# Designing a minibinder against a FliN-like domain

The binder covers a surface made mostly of β-strands on a flagellar motor switch protein FliN-like C-terminal domain-containing protein from Paenibacillaceae. Every structure and binding outcome described here is a computational prediction, not a measurement.

Target sequence: MLKNSGAPELKVEVIEGDVIWLEHTVADVVRGGDVTIGPGCRIGLVEYRGTFQQDKQSDIAESRNVG

Starting 94-residue binder: GALAFALDALGTTLTLYLPPDDDPGADAVPLPVPVPSGIDPKDPAFRRVIIRRAIRAARRQGLRVSRRRIRRTASRAVDIHVRRGLFPPPSAAN

Co-folded model of the target and the binder:
Amino acid sequence: MLKNSGAPELKVEVIEGDVIWLEHTVADVVRGGDVTIGPGCRIGLVEYRGTFQQDKQSDIAESRNVG
Amino acid sequence: GALAFALDALGTTLTLYLPPDDDPGADAVPLPVPVPSGIDPKDPAFRRVIIRRAIRAARRQGLRVSRRRIRRTASRAVDIHVRRGLFPPPSAAN
């Protein structure tokens, strides 16, 4: 009954890909080409080669264009 | 709700990140799903094929995640792609 929405955060150590989309996710490292970080995310490091978008309700400790 | 997915540059593999049902504290596990070629992502058939392939991939991988969770995650990923144009257009280049 308690978990209809706002389920526990998704935890992933590393996410790698070319196009990445995250919501309500905790990750240590995200590496991609085009990276979209939605609400509720807490990310240690984002490395991107193309575009990078961040929701204001997210927390990213460090981001870096490596393209 | 929580959602994480990735797509390769060629648009051939959609990787969904899914938490195991039997270990809620564990990190989510990647589930690579082949993207159908030749179907417009806006066509409802595209979503249907992605969901079927995701369920099959989870079964082959021995991933303990319910079919309902797989369907929901895959559908959300497809919905976002359709809205944002993330998948390449079908086979016009061939």

The binder's first strand pairs with the target's D18–E23 stretch through backbone hydrogen bonds from L3, F5 and L7. Binder F5, I80 and R84 pack against target W21, and binder R76 forms a salt bridge with target E23. Alongside, binder Y17, P19, D27 and A28 cover target L10, K11, V12 and I15.

Each step modifies the reference, meaning the best design so far, and is compared with it. All substitutions are in the binder.

## Step 1: G1S + Q61R

G1S + Q61R gives a better predicted binder, which becomes the reference. Serine at the N-terminus only grazes target E23 and H24, as glycine did. Position 61, in the first helix, has no stable target contact with either side chain. The contacts do not explain the gain.

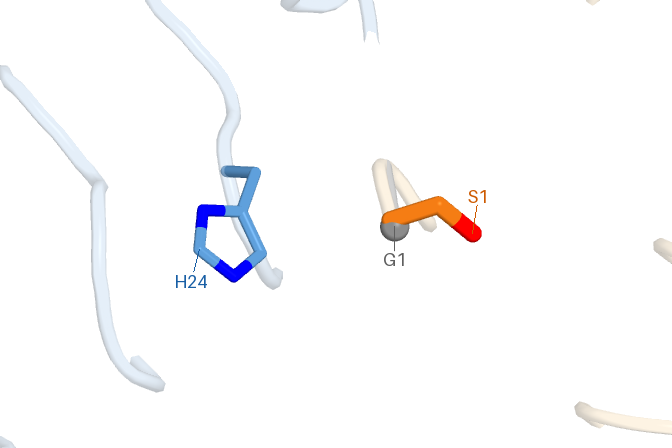
G1S near target H24, with the old side chain in gray, the new one in orange and target residues in blue. Each close-up shows one of several predicted models, with close polar atoms joined by dashes; the text follows the consensus of the predictions, so the two can differ.

## Step 2: L3V + A28P

With L3V + A28P, the design is far less likely to bind, by the model. The shorter valine keeps the strand's backbone bonds but no longer packs on target E23. Proline at loop position 28 touches target L10 and V12 but lacks an amide hydrogen, and the backbone bond to target K11 disappears. Binder D27 also leaves K11. Either substitution could be responsible, and neither is kept.

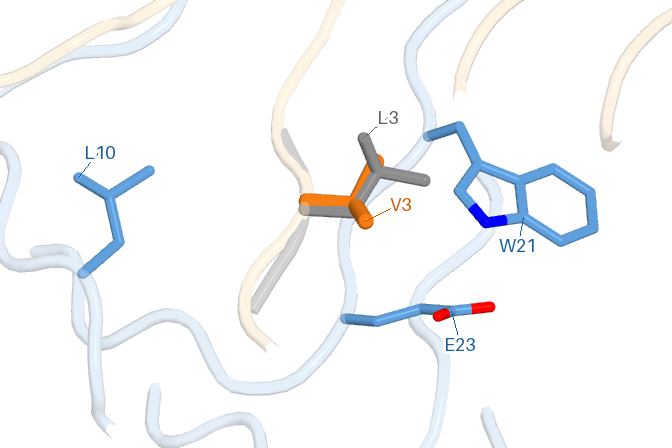
L3V with target L10, W21 and E23.

## Step 3: F5S + I80F

F5S + I80F is expected to hurt badly and is dropped. Serine preserves the backbone bond to target W21 but gives up phenylalanine's packing against it. In the second helix, F80 reaches target W21 and T36, while binder R84 loses W21 and binder L3 moves from E23 to W21. A ring on the helix apparently does not replace the one on the strand.

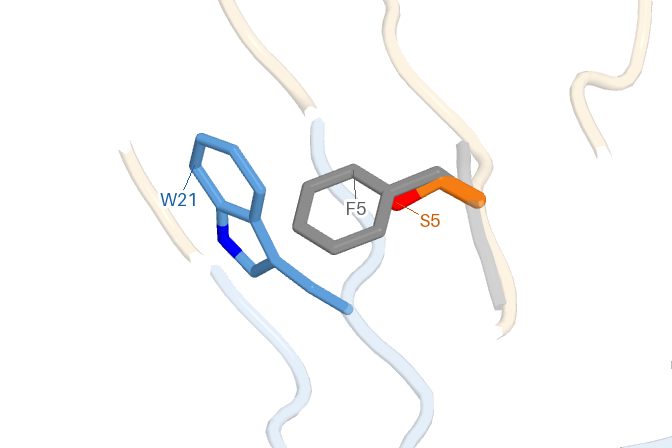
F5S beside target W21.

## Step 4: I80T + L86F

I80T + L86F makes a poorer predicted binder, so the reference stands. Threonine still touches target W21, but offers a smaller, more polar surface than isoleucine. Loop residue 86, which lies against target V19 and W21 in the reference, retains only V19 as phenylalanine. Thinner hydrophobic cover on the tryptophan may account for the decline.

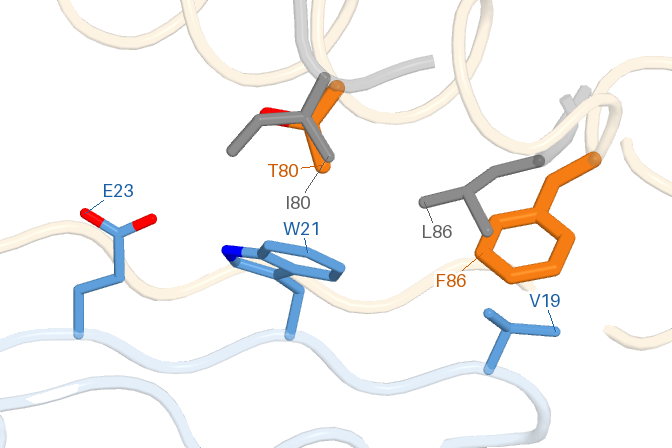
L86F and I80T with target V19, W21 and E23.

## Step 5: S1K + F5D

S1K + F5D leaves the design much less likely to bind, by the model, and is set aside. No reliable binding arrangement emerges, so the new contacts are unknown. The old serine hardly touches the target, whereas F5 packs on target W21. Putting a charged strand-disfavoring aspartate in place of that ring is the likelier cause.

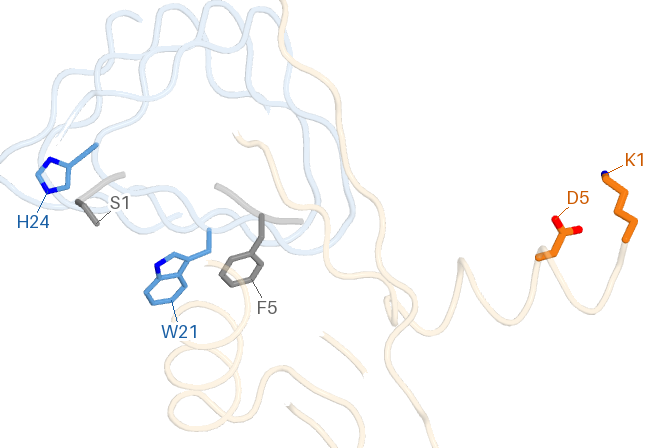
F5D and S1K near target W21 and H24, with the variant overlaid on the earlier design's pose.

## Step 6: L7M + D27N + A28Q

The combination L7M + D27N + A28Q is a far poorer predicted binder and is discarded. Methionine keeps the backbone bonds to target D18 and V19. Asparagine removes a negative charge near target E13 and hydrogen-bonds to it, though the packing on K11 goes. Glutamine retains the contacts with target L10 and K11 and adds V12. These changes look benign and leave the large loss unexplained.

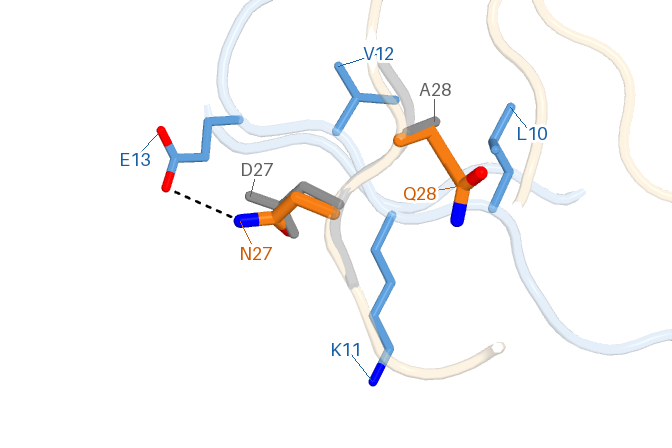
A28Q and D27N with target L10, K11, V12 and E13.

## Step 7: A4K + F5M + R76G

A4K + F5M + R76G is expected to hurt severely, and the reference is unchanged. The model cannot place this binder with confidence. Lysine replaces a small strand residue close to target L10, I15 and L22, and methionine replaces the ring against W21. Glycine removes the side chain that pairs with target E23 and may loosen the second helix. Any of these could matter.

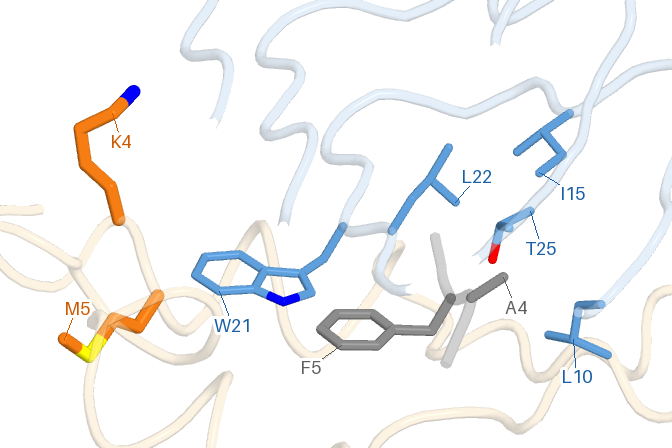
A4K and F5M near target L10, I15, W21, L22 and T25, with the variant overlaid on the earlier design's pose.

## Step 8: P19R + D43S + I55R

By the model, P19R + D43S + I55R is more likely to bind, and all three substitutions carry forward. Proline's packing on target L10 gives way to an arginine that only brushes P8 and L10. Loop position 43 and helix position 55 make no lasting target contact before or after. The added positive charge might suit this acidic surface, but no new contact explains the improvement.

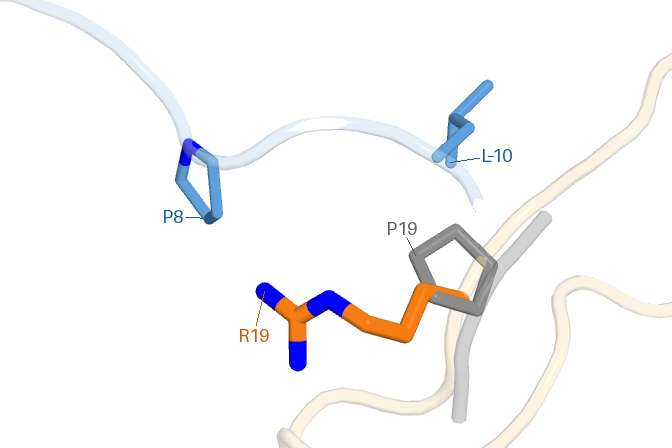
P19R near target P8 and L10.

## Step 9: D27E + H81N

D27E + H81N is expected to help and becomes the new reference. The longer glutamate trades packing on target K11 for V12 and E13, and hydrogen-bonds to the E13 backbone, although the two negative charges remain close. Helix position 81 has no steady target contact either way. Binder L3 gains packing on target W21 and loses its bond to T25. Glutamate's extra reach is a plausible cause, though it is not tested alone.

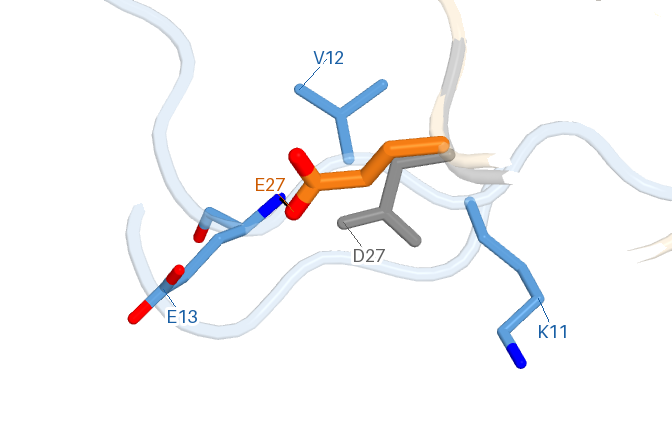
D27E with target K11, V12 and E13.

## Step 10: F5I + L7N

F5I + L7N yields a poorer predicted binder and is not retained. Both strand positions keep their backbone bonds, and isoleucine still touches target W21. Binder L3, however, stops packing on W21 and E23 while regaining its bond to T25. Isoleucine may support this cluster less well than a flat ring, and asparagine is a weaker strand former than leucine.

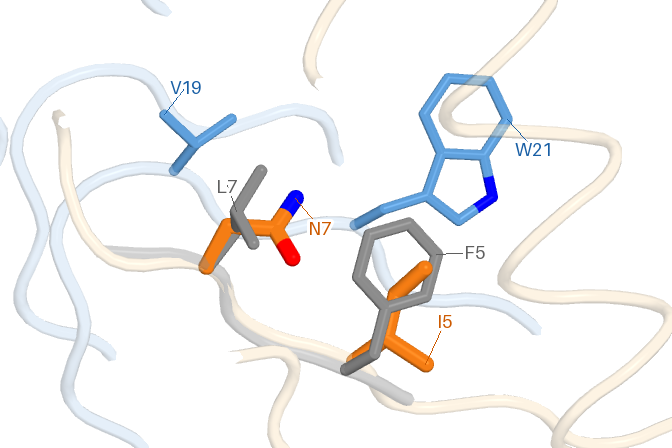
F5I and L7N with target V19 and W21.

## Step 11: D8V + R76H

D8V + R76H makes binding far less likely, by the model, and both are dropped. Loop residue 8 goes from skimming target D18 to packing on I20, while histidine reduces the E23 salt bridge to a hydrogen bond. The binder shifts: its A4 now packs on target L10, A2 loses L10, and L3 loses both its backbone bond and its packing with E23. Weaker anchoring at that end of the strand may outweigh the new hydrophobic contacts.

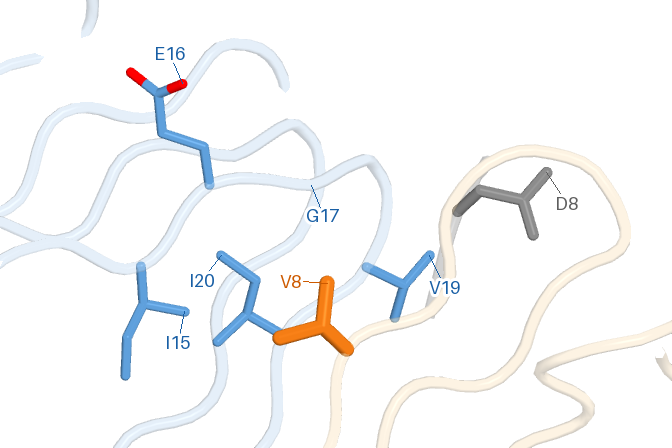
D8V with target I15, E16, G17, V19 and I20, with the old binder overlaid on the new pose.

## Step 12: R19E + R84K + L86F

R19E + R84K + L86F is about as likely to bind as the reference, by the model, and does not replace it. Position 19 stays at the fringe of target L10, and lysine packs on W21 as arginine does. F86 now packs on target V19 and W21, where leucine only grazes V19, while binder L3 exchanges W21 packing for the T25 bond. Unless effects cancel, position 19 needs no positive charge, and I80T becomes the stronger suspect in step 4.

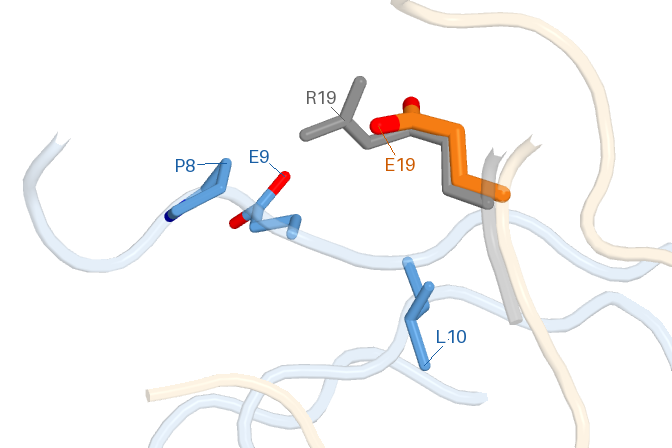
R19E near target P8, E9 and L10.

## Step 13: F5Q + E27F

F5Q + E27F is expected to hurt, so the reference holds. Glutamine keeps the backbone bond and packing with target W21, but is polar and flexible. F27 spreads over target K11, V12 and E13, removing both the charge repulsion and the hydrogen bond to the E13 backbone. As in step 10, binder L3 loses its packing on W21 and E23, suggesting that F5 helps position it.

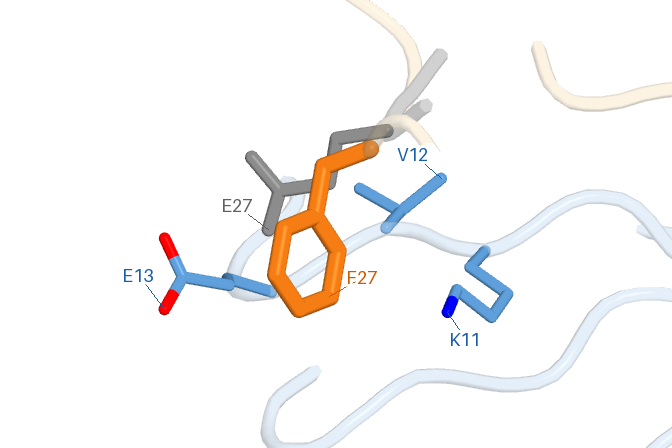
E27F with target K11, V12 and E13.

## Step 14: L3R + F5L + R19N

A much poorer predicted binder results from L3R + F5L + R19N, and none is kept. R3 contacts target E23 and T25 but no longer packs on W21, and binder R76 loses its salt bridge to E23. The two arginines may compete for that site. L5 still touches W21, without an aromatic face, and N19 remains peripheral.

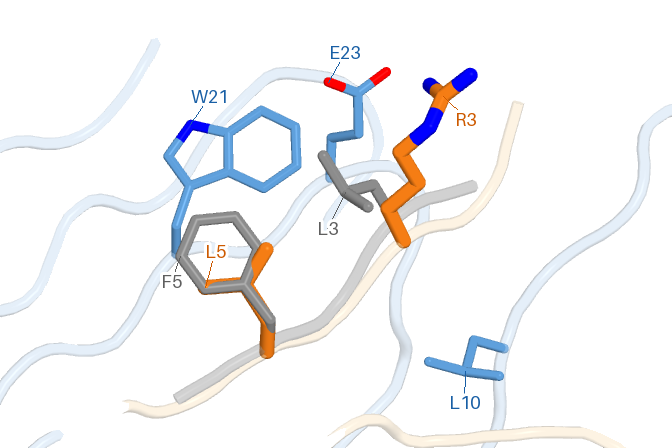
L3R and F5L with target L10, W21 and E23.

## Step 15: L3F + A4G

L3F + A4G is expected to make little difference, and the reference stays. Phenylalanine preserves leucine's packing on target W21 and E23, along with the backbone bond. Glycine, like alanine, only lightly touches target L10, W21 and L22. Binder A28 gains packing on target L10, while A2 loses it on H24 and E27 on E13. Position 3 appears to tolerate another large hydrophobic residue.

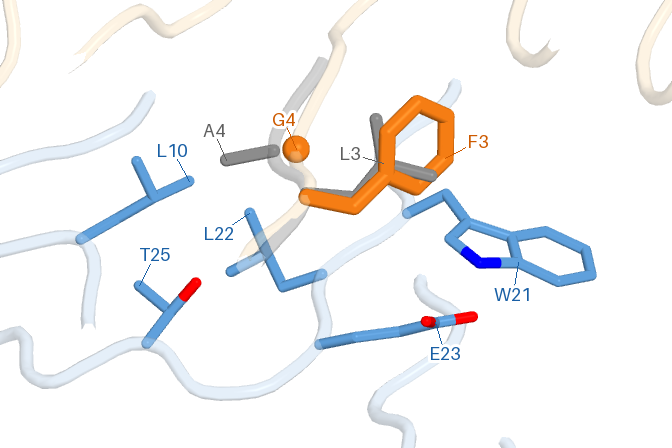
L3F and A4G with target L10, W21, L22, E23 and T25.

## Step 16: F5I + D8K + I80L

With F5I + D8K + I80L, the design is a far poorer predicted binder and is set aside. It has no dependable modelled placement. Two side chains on target W21 change shape together, and the charge beside target D18 reverses. Since F5I still allows a modelled interface in step 10, its partners here probably contribute.

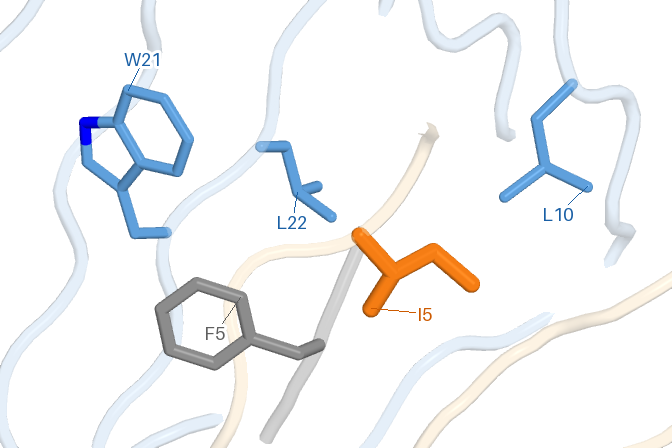
F5I near target L10, W21 and L22.

## Step 17: A4T + R76L

A4T + R76L is expected to hurt greatly and is not adopted. Threonine turns alanine's slight contacts into packing on target L22 and a hydrogen bond to T25. Leucine at 76 cannot form the E23 salt bridge and makes no steady target contact. Losing that charge pair is the likelier cause, in line with steps 7, 11 and 14.

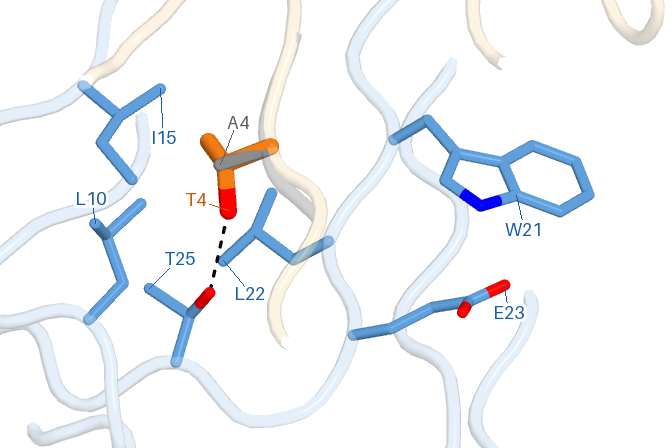
A4T with target L10, I15, W21, L22, E23 and T25.

## The final design

The best design comes from step 9 and carries G1S, P19R, D27E, D43S, I55R, Q61R and H81N. It is a far better predicted binder than the start, with a confidently modelled interface.

Final sequence: SALAFALDALGTTLTLYLRPDDDPGAEAVPLPVPVPSGIDPKSPAFRRVIIRRARRAARRRGLRVSRRRIRRTASRAVDINVRRGLFPPPSAAN

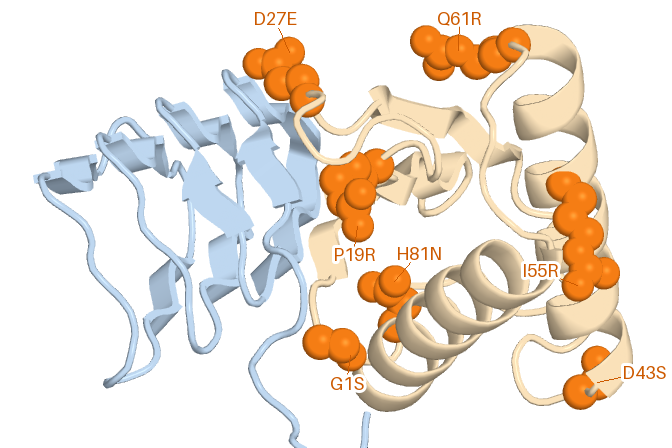
The final complex, with the target in pale blue, the binder in pale orange and side chains that differ from the start as orange spheres.

## What this target wants

The predictions favor a binder strand paired with target D18–E23 through positions 3, 5 and 7, with hydrophobic cover over target W21. That means phenylalanine at binder position 5, leucine or phenylalanine at 3, isoleucine at 80, and a long arginine or lysine at 84. They also favor arginine at 76 to pair with target E23. On the neighboring patch, the preferred design has E27 reaching the target's E13 backbone and A28 bonding to K11. Binder Y17 on target V12 and I15, A2 on L10 and H24, and A9 on D18 complete the interface but are never varied.

The predictions argue against replacing F5, I80 or R76, placing valine or arginine at 3, or putting proline at 28. Every such variant is a poorer predicted binder, although each includes other substitutions, so individual blame remains an inference. Additional contacts do not guarantee a predicted gain, and the favored steps leave the strand pairing, the W21 cover and the E23 salt bridge in place.